# Mutations in a minibinder against a HEPN domain-containing protein

The target was a HEPN domain-containing protein.

Target sequence: MRHSRAEAERWLGQAENDLASAGVLAREGFAAQACFTCQQAAEKALKALHYWGGARFVLGHSLVELLGPLLPQYPQLARLQEAAQRLDQYYIPTRYPNGLPGGAPFQVYTKTQAAEAVASAQDFVALVRAAVGPR

Starting binder sequence: SDEEKAKELLAFLKQMNKQFDENQEKALAQYQQILEEFADDPEAREKALEAFEEQYDKDTDEFQSAFNSNLKAILSK

The predicted pose of the binder on its target:
């Protein structure tokens, strides 16, 4: 279906944008925001893969829940299951007053956590880009 | 300029994430309305979904183009 493949590329493009942003935020010491943005990049990448497979409208924010149904067709995603669990801890619902973590984070985030989150998000994005193909 | 780039990026992401989520919420509501309205007519339902998707594709391409241009400008500073 032409719409679902176009939608897949739109979501993957946004995932790539989030990954680039997360890299800047991590390097500049905005660790909480970098971690959240990494979860967003991975979420969008997995949604892109669902749309690539013909999904008409994909819901949810859990990487673990999005990843599971993809495993039969994309068994290579199995190596990202632990990363999905770790990144899921960084998701913050956007319906709260601040759509990004504010000045007083609920958890202390380290530069090391942010760097690891960026590497994990890169893995998700790269794996999905390989499956979907170049723009 | 690195610290200023990051602060500008944070403000941009806050604004764009909100707009993106609002666009997706609106799209979901329209999608669900079509499923309900044409529940008993699969052929009419498919036609309505195709029309919805055509307009959604156009609107979303425009949003993403603007997003990409603004992000590139911020990251190049």
């Amino acid at each position: 279906m032409r719409h679902s493949r176009a939608e897949a590329e739109r979501w993957l493009g946004q995932a790539e944008n989030d990954l680039a942003s997360a890299g800047v935020l991590a390097r500049e010491g905005f660790a909480a925001q970098a971690c959240f943005t990494c979860q967003q990049a991975a979420e969008k990448a997995l949604k892109a893969l669902h749309y690539w497979g013909g999904a008409r409208f994909v819901l949810g924010h859990s990487l673990v829940e999005l990843l599971g149904p993809l495993l039969p067709q994309y068994p290579q995603l199995a190596r990202l299951q632990e990363a999905a669990q770790r990144l899921d801890q960084y998701y913050i619902p956007t319906r709260y007053p601040n759509g990004l973590p504010g000045g007083a984070p609920f958890q202390v985030y380290t530069k090391t956590q942010a760097a690891e989150a960026v590497a994990s998000a890169q893995d998700f994005v790269a794996l999905v880009r390989a499956a979907v193909g170049p723009r | 300029s690195d610290e200023e780039k990051a602060k500008e990026l944070l403000a941009f992401l806050k604004q764009m994430n909100k707009q993106f989520d609002e666009n997706q919420e609106k799209a979901l509501a329209q999608y669900q309305q079509i499923l309900e309205e044409f529940a008993d007519d699969p052929e009419a339902r498919e036609k309505a979904l195709e029309a919805f998707e055509e307009q959604y594709d156009k609107d979303t391409d425009e949003f993403q183009s603007a997003f990409n241009s603004n992000l590139k400008a911020i990251l190049s500073k």

All structures and all gains or losses in binding described here were computed predictions, and none was checked by experiment.

Trial 1. Together, the binder mutations Tyr31Phe and Asp57Ser were predicted to weaken binding greatly. Asp57, on the second helix, had formed a salt bridge with target Arg10 and a hydrogen bond with target His3, whereas serine only grazed target Glu7 and Arg10. The ring at position 31 stayed on target Phe57 but exchanged target Arg56 for Leu59, and the binder shifted. The lost salt bridge was a plausible cause, although this trial did not separate the mutations. The starting sequence remained the working design.

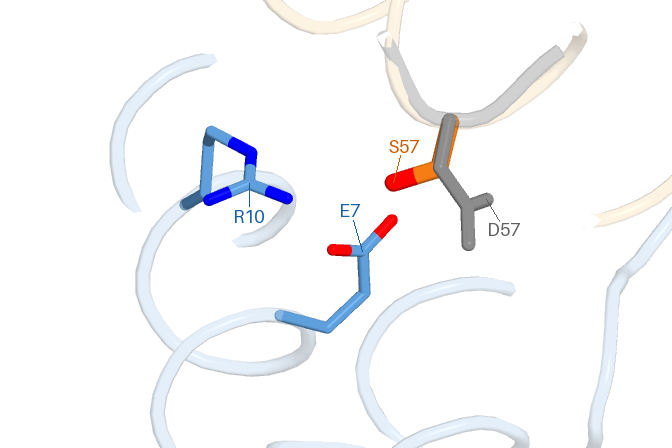
Asp57Ser near target Glu7 and Arg10, with the earlier binder overlaid on the new pose (old side chain gray, new one orange, target residues blue). Only one of the repeated predictions is pictured each time, with dashes for its possible hydrogen bonds; some don't hold up in repeat predictions, and the text doesn't count them.

Trial 2. Phe52Trp raised the predicted affinity. Phenylalanine at this second-helix position had made no consistent contact with the target, but tryptophan rested against target Phe57. Its larger ring probably bridged the gap and buried more of that aromatic loop residue. The mutation entered the working design.

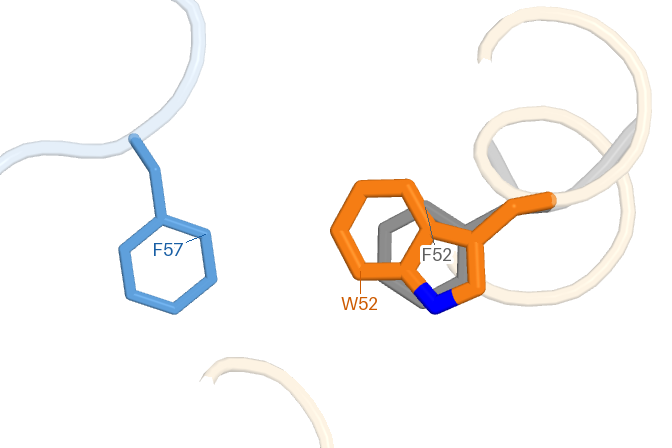
Phe52Trp beside target Phe57.

Trial 3. Asp2His combined with Tyr31Phe was predicted to strengthen binding. Asp2, at the start of the first helix, had placed a negative charge next to target Glu28, and histidine kept the contact without the likely repulsion. Phe31 lay against target Arg56 and Phe57 as tyrosine had, so those contacts did not require the hydroxyl. Charge relief was the more evident explanation, but neither mutation was tested alone. Both were carried forward with Trp52.

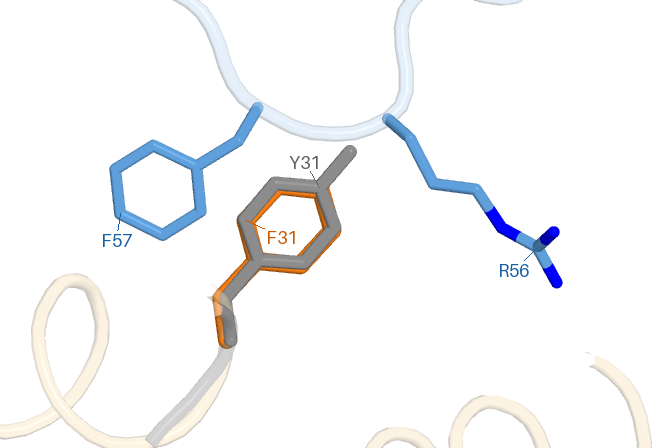
Tyr31Phe with target Arg56 and Phe57.

Trial 4. With Ala6Ser and Asp57Ser, predicted affinity fell. Ala6, on the first helix, had sat against target Glu28 and Phe30; serine kept only the latter and hydrogen-bonded to target Gln33. Ser57 gained a hydrogen bond to target Glu7 but gave up the bond to target His3 and the salt bridge with target Arg10. The binder moved, taking its Leu9 off target Ser21 and Val24. The new hydrogen bonds apparently did not repay these losses, and neither mutation was kept.

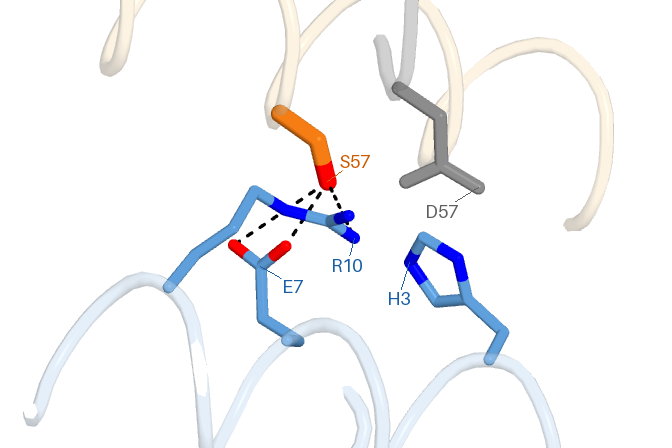
Asp57Ser among target His3, Glu7 and Arg10.

Trial 5. Ala6Ser alone was predicted to weaken binding sharply. Serine still touched target Phe30 but no longer met target Glu28, and it formed no hydrogen bond across the interface. A hydroxyl is costly to bury without a partner, which may have made it a poorer fit than alanine's methyl group. The working design retained Ala6.

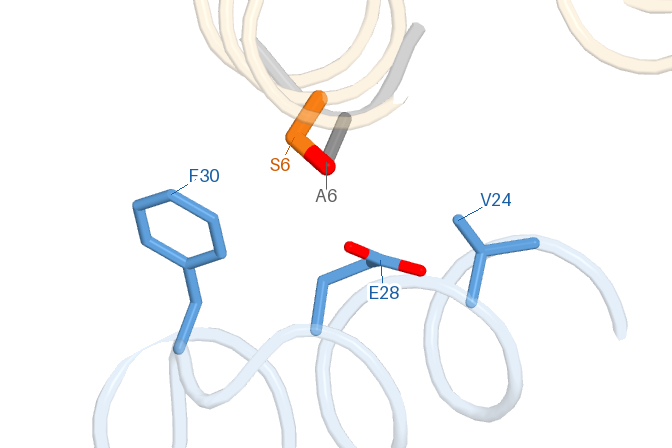
Ala6Ser with target Val24, Glu28 and Phe30.

Trial 6. Gln24Glu caused a large fall in predicted affinity. Both side chains lay against target Trp11 from the first helix, but elsewhere binder Leu10, Tyr56 and Thr60 lost their respective contacts with target Leu25, His3 and Arg10. A charged carboxylate may have suited the indole ring's surroundings less well than a neutral amide, although the local contacts did not explain the distant losses. The mutation was dropped.

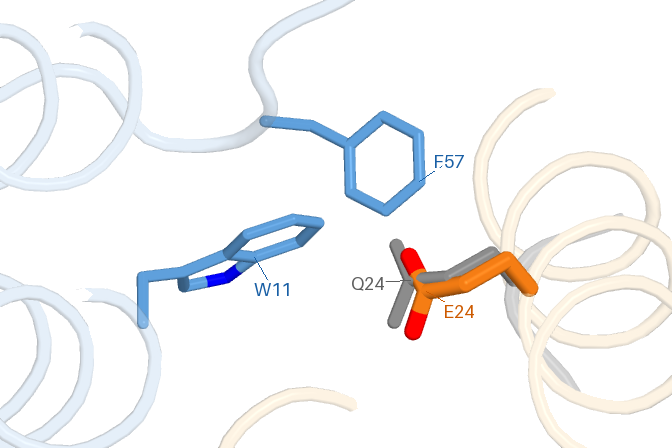
Gln24Glu near target Trp11 and Phe57.

Trial 7. Pairing Ala6Ser with Asp61Thr was predicted to weaken binding substantially. This time Ser6 preserved the contacts with target Glu28 and Phe30. On the second helix, neutral Thr61 could not replace the salt bridge from Asp61 to target Arg10, and binder Phe67 left target Gln14. The missing charge probably hurt, but Ala6Ser had been very costly alone, so the share due to Asp61Thr was unclear. Both were discarded.

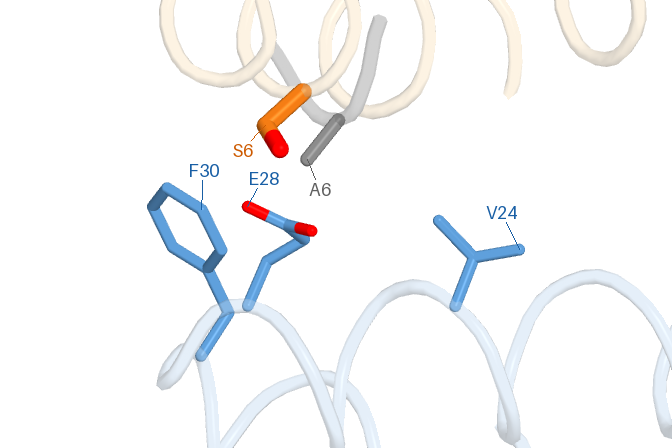
Ala6Ser beside target Val24, Glu28 and Phe30.

Trial 8. Leu28Ala lowered the predicted affinity. From the first helix, leucine had reached both Phe57 and Leu59 in a target loop, whereas alanine reached only the phenylalanine. The shorter side chain presumably left part of this hydrophobic patch uncovered. Leu28 stayed in the working design.

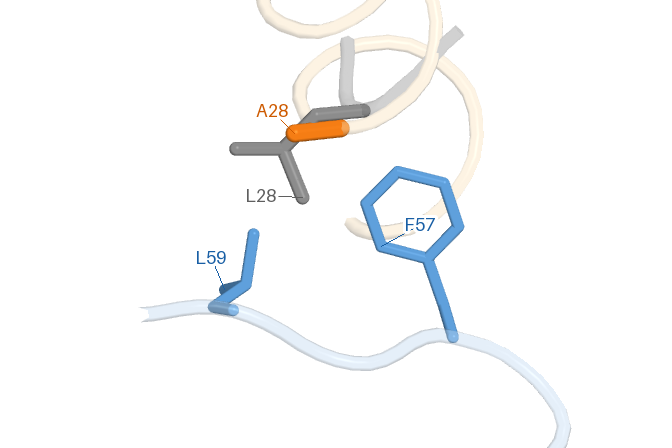
Leu28Ala with target Phe57 and Leu59.

Trial 9. Ala6Ser together with Gln24Glu was predicted to weaken binding. The binder settled into a different position, where Ser6 hydrogen-bonded to target Gln33 and Glu24 left target Trp11 for marginal contact with target Phe57, Val58 and Leu59. Binder Leu9 moved from target Ser21 and Val24 onto target Phe30. The penalty was smaller than for either mutation alone, perhaps because the new contacts partly compensated. The pair was not adopted.

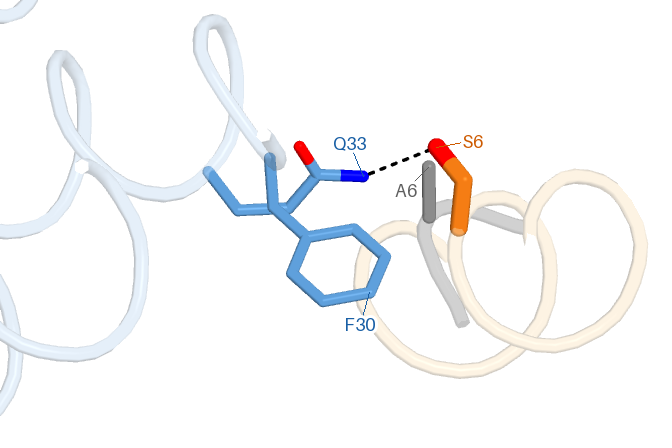
Ala6Ser near target Phe30 and Gln33, with the earlier binder overlaid on the new pose.

Trial 10. With Asp21Asn and Gln24Glu, predicted affinity fell steeply. Position 21 on the first helix made only glancing contact, with target Thr94 before and target Trp11 afterward. Glu24 stayed on target Trp11 and gained a salt bridge with target Arg10, but the binder shifted, and its His2 and Ala6 parted from target Glu28. The added charge pair seemed insufficient to offset the disturbed packing. The working design was unchanged.

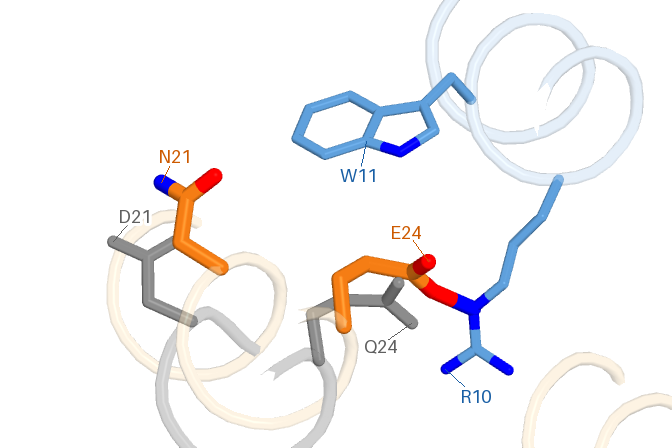
Gln24Glu and Asp21Asn near target Arg10 and Trp11, with the earlier binder overlaid on the new pose.

Trial 11. Leu28Ala plus Thr60Asn was predicted to weaken binding greatly. Ala28 again fell short of target Leu59, while Asn60, on the second helix, lay against target Arg10 as threonine had. Binder Glu53 and Tyr56 gained packing against target Arg56 and Phe57, respectively. The contacts did not explain why the pair fared worse than Leu28Ala alone. Neither mutation was retained.

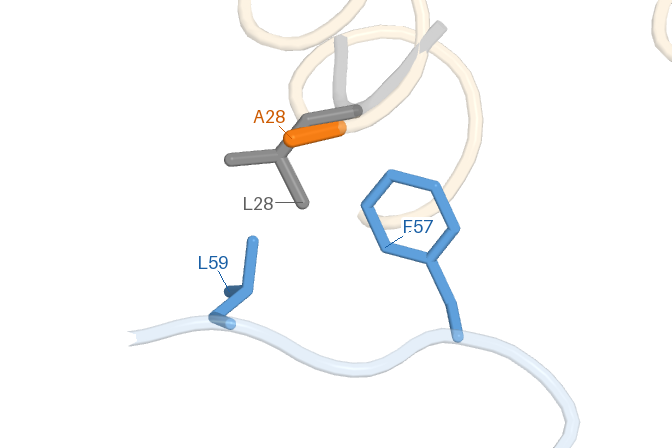
Leu28Ala beside target Phe57 and Leu59.

Trial 12. Combining Gln24Glu with Asp57Ser brought a large drop in predicted affinity. Glu24 remained against target Trp11. Ser57 offered target Arg10 a hydrogen bond in place of a salt bridge and lost target His3, while binder Tyr56 lost its packing with that histidine and its hydrogen bond to target Glu7. Adding a charge by the tryptophan and removing one by the arginine may both have contributed. The pair was set aside.

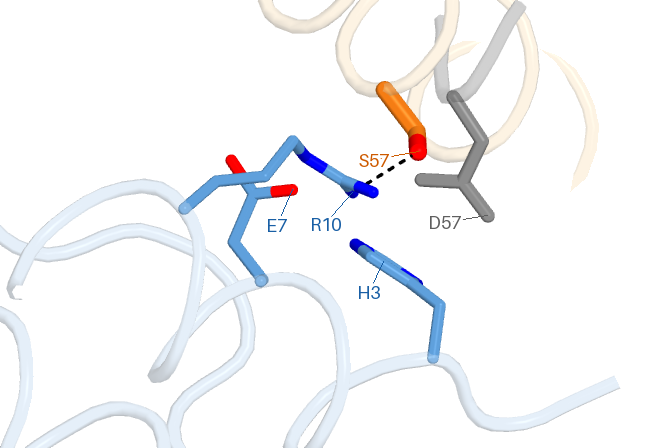
Asp57Ser with target His3, Glu7 and Arg10.

Trial 13. Asp57Ser by itself was predicted to weaken binding severely. It removed a negative charge from the vicinity of target Glu7, but reduced the salt bridge with target Arg10 to a hydrogen bond. Target His3 also lost contact with binder positions 56 and 57. Aspartate's favorable interactions thus appeared to outweigh any repulsion from the nearby glutamate, and Asp57 was kept.

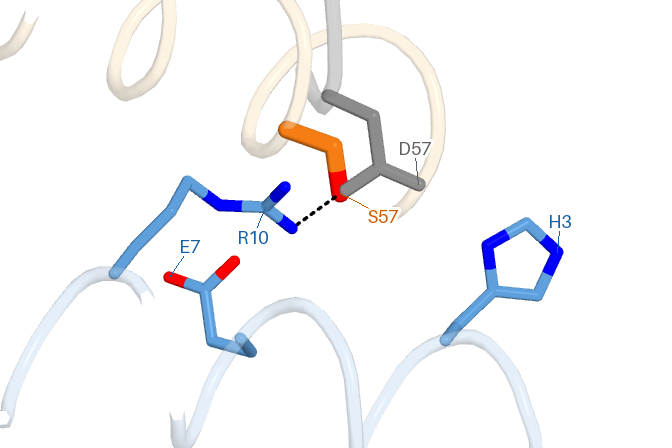
Asp57Ser near target His3, Glu7 and Arg10.

Trial 14. Ala6Gln and Phe67His together lowered predicted affinity sharply. Gln6 maintained contact with target Glu28 and Phe30 and added a hydrogen bond to the glutamate, but binder Leu9 lost target Ser21 and Leu25. On the second helix, Phe67 had covered target Gln14 and Asn17, whereas the smaller, more polar histidine found no lasting partner. Either the lost ring packing or the extra bulk at position 6 could have been responsible. Both mutations were dropped.

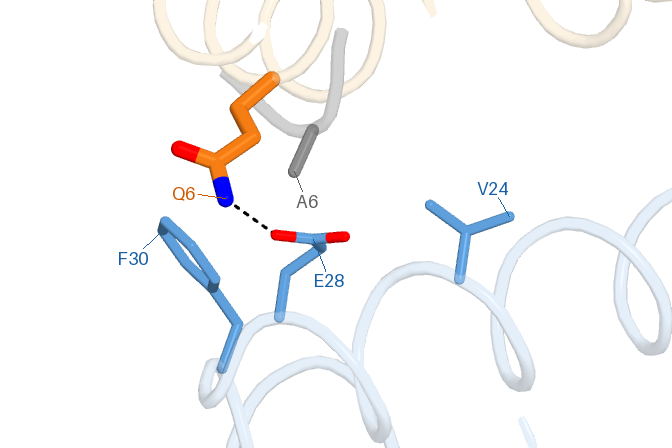
Ala6Gln with target Val24, Glu28 and Phe30.

Trial 15. Gln24Asp with Gln64Ser was predicted to weaken binding greatly. Asp24 touched target Trp11 and formed a salt bridge with target Arg10, but also approached the negative charge of target Glu7. Gln64, on the second helix, had hydrogen-bonded to the backbone of target Arg10 and rested on target Gln14; serine, probably too short, only brushed the latter. The binder shifted, and the effects of new charge and lost reach could not be separated. Neither mutation was adopted.

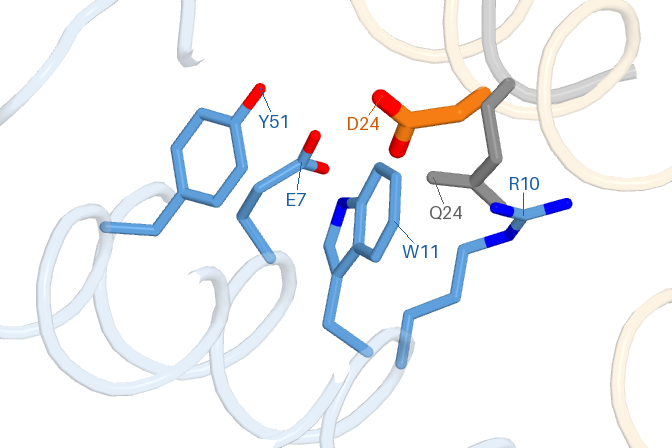
Gln24Asp among target Glu7, Arg10, Trp11 and Tyr51, with the earlier binder overlaid on the new pose.

Trial 16. Gln24Leu and Glu53Trp produced a steep fall in predicted affinity. Although hydrophobic, Leu24 did not hold the contact with target Trp11. Trp53, on the second helix, lay against target Arg56 but lacked glutamate's salt bridge to it and its contact with target His3. As the binder moved, its Glu46 also lost a salt bridge to that arginine, and its Ala27 and Phe31 left target Phe57. Aromatic packing seemed a poor substitute for the charge pairs, though Leu24 may have shared the blame. The working design stood.

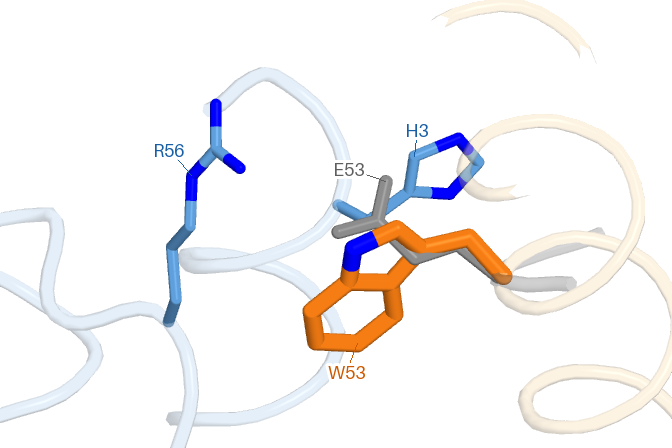
Glu53Trp with target His3 and Arg56.

Trial 17. Glu3Pro and Glu46Asp left predicted affinity about the same. Position 3, near the binder's amino terminus, only skimmed target Glu28 in either form, and proline is often tolerated in the first turn of a helix. On the second helix, Asp46 preserved the salt bridge with target Arg56, suggesting that charge mattered more there than length. With no clear gain, the pair was not carried forward.

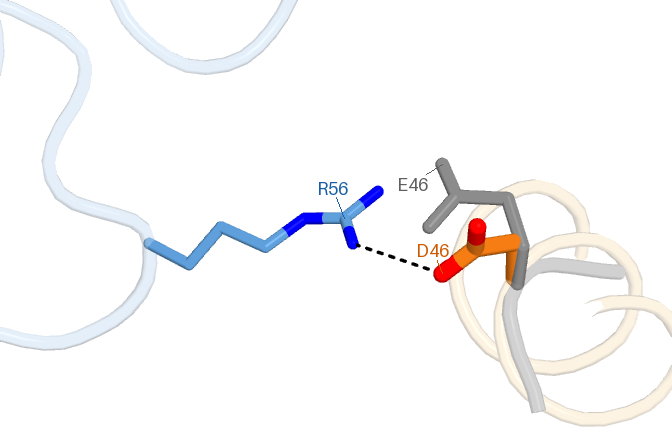
Glu46Asp beside target Arg56.

Trial 18. Leu71Asp was predicted to weaken binding by a large margin. Leucine, late in the second helix, had rested on target Asn17. Aspartate scarcely reached target Asn17 or Ser21, and binder Phe67 lost its own contact with the asparagine. Although polar, this part of the target appeared to favor nonpolar cover over a short, charged side chain. Leu71 was retained.

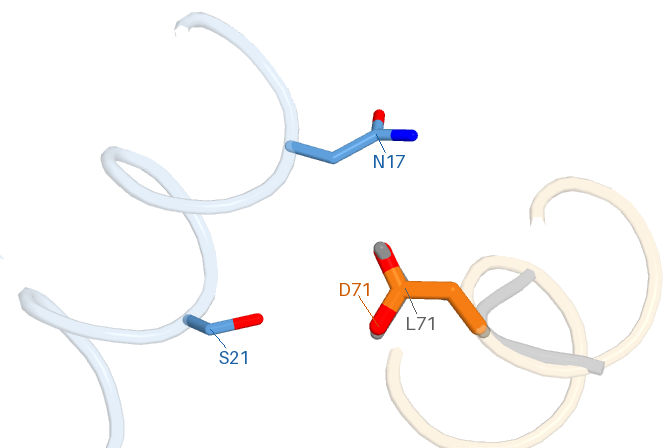
Leu71Asp near target Asn17 and Ser21.

Trial 19. Thr60Asn was predicted to leave binding essentially unchanged. Asparagine lay against target Arg10 just as threonine had, so either small, neutral side chain seemed adequate. The extra penalty in trial 11 may therefore have depended on the pairing with Leu28Ala. The working design kept Thr60.

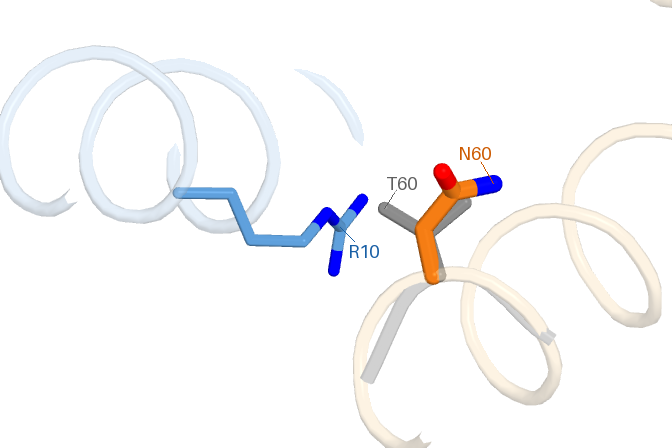
Thr60Asn beside target Arg10.

The best design overall came from trial 3 and carried Asp2His, Tyr31Phe and Phe52Trp. It was predicted to bind far more strongly than the starting design, and its interface was modelled with confidence.

Final binder sequence: SHEEKAKELLAFLKQMNKQFDENQEKALAQFQQILEEFADDPEAREKALEAWEEQYDKDTDEFQSAFNSNLKAILSK

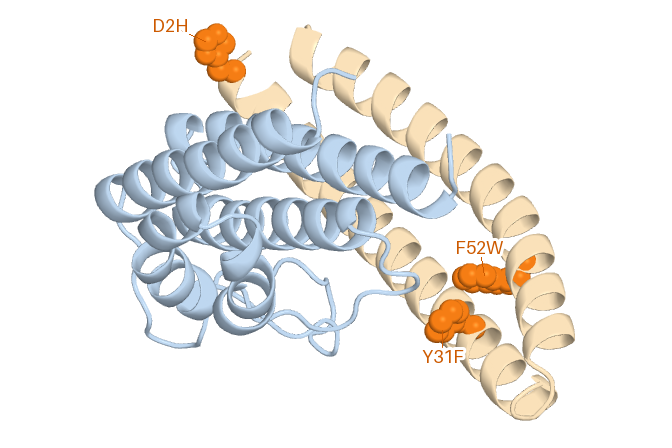
The whole final complex, with the target in pale blue, the binder in pale orange and the side chains changed by Asp2His, Tyr31Phe and Phe52Trp as orange spheres.

The predictions favored generous hydrophobic cover of the target loop bearing Phe57 and Leu59, supplied by binder Trp52, Leu28 and an aromatic ring at position 31. Near target Glu28 and Phe30, they favored alanine at binder position 6 and probably a non-acidic residue at position 2, although His2 was tested only alongside Phe31. Binder Gln24 suited target Trp11, while binder Leu71, probably with Phe67, provided useful packing around target Asn17.

Acidic side chains were favored at the established salt bridges: binder Asp57, and probably Asp61, with target Arg10, and binder Glu53 and either acid at position 46 with target Arg56. The evidence for positions 46, 53, 61 and 67, and for a long polar side chain at 64, came only from paired mutations. The predictions argued against serine at binder positions 6 and 57, an acid at 24 or 71, and a shortened side chain at 28. They also disfavored designs that gained a hydrogen bond or salt bridge while losing existing packing.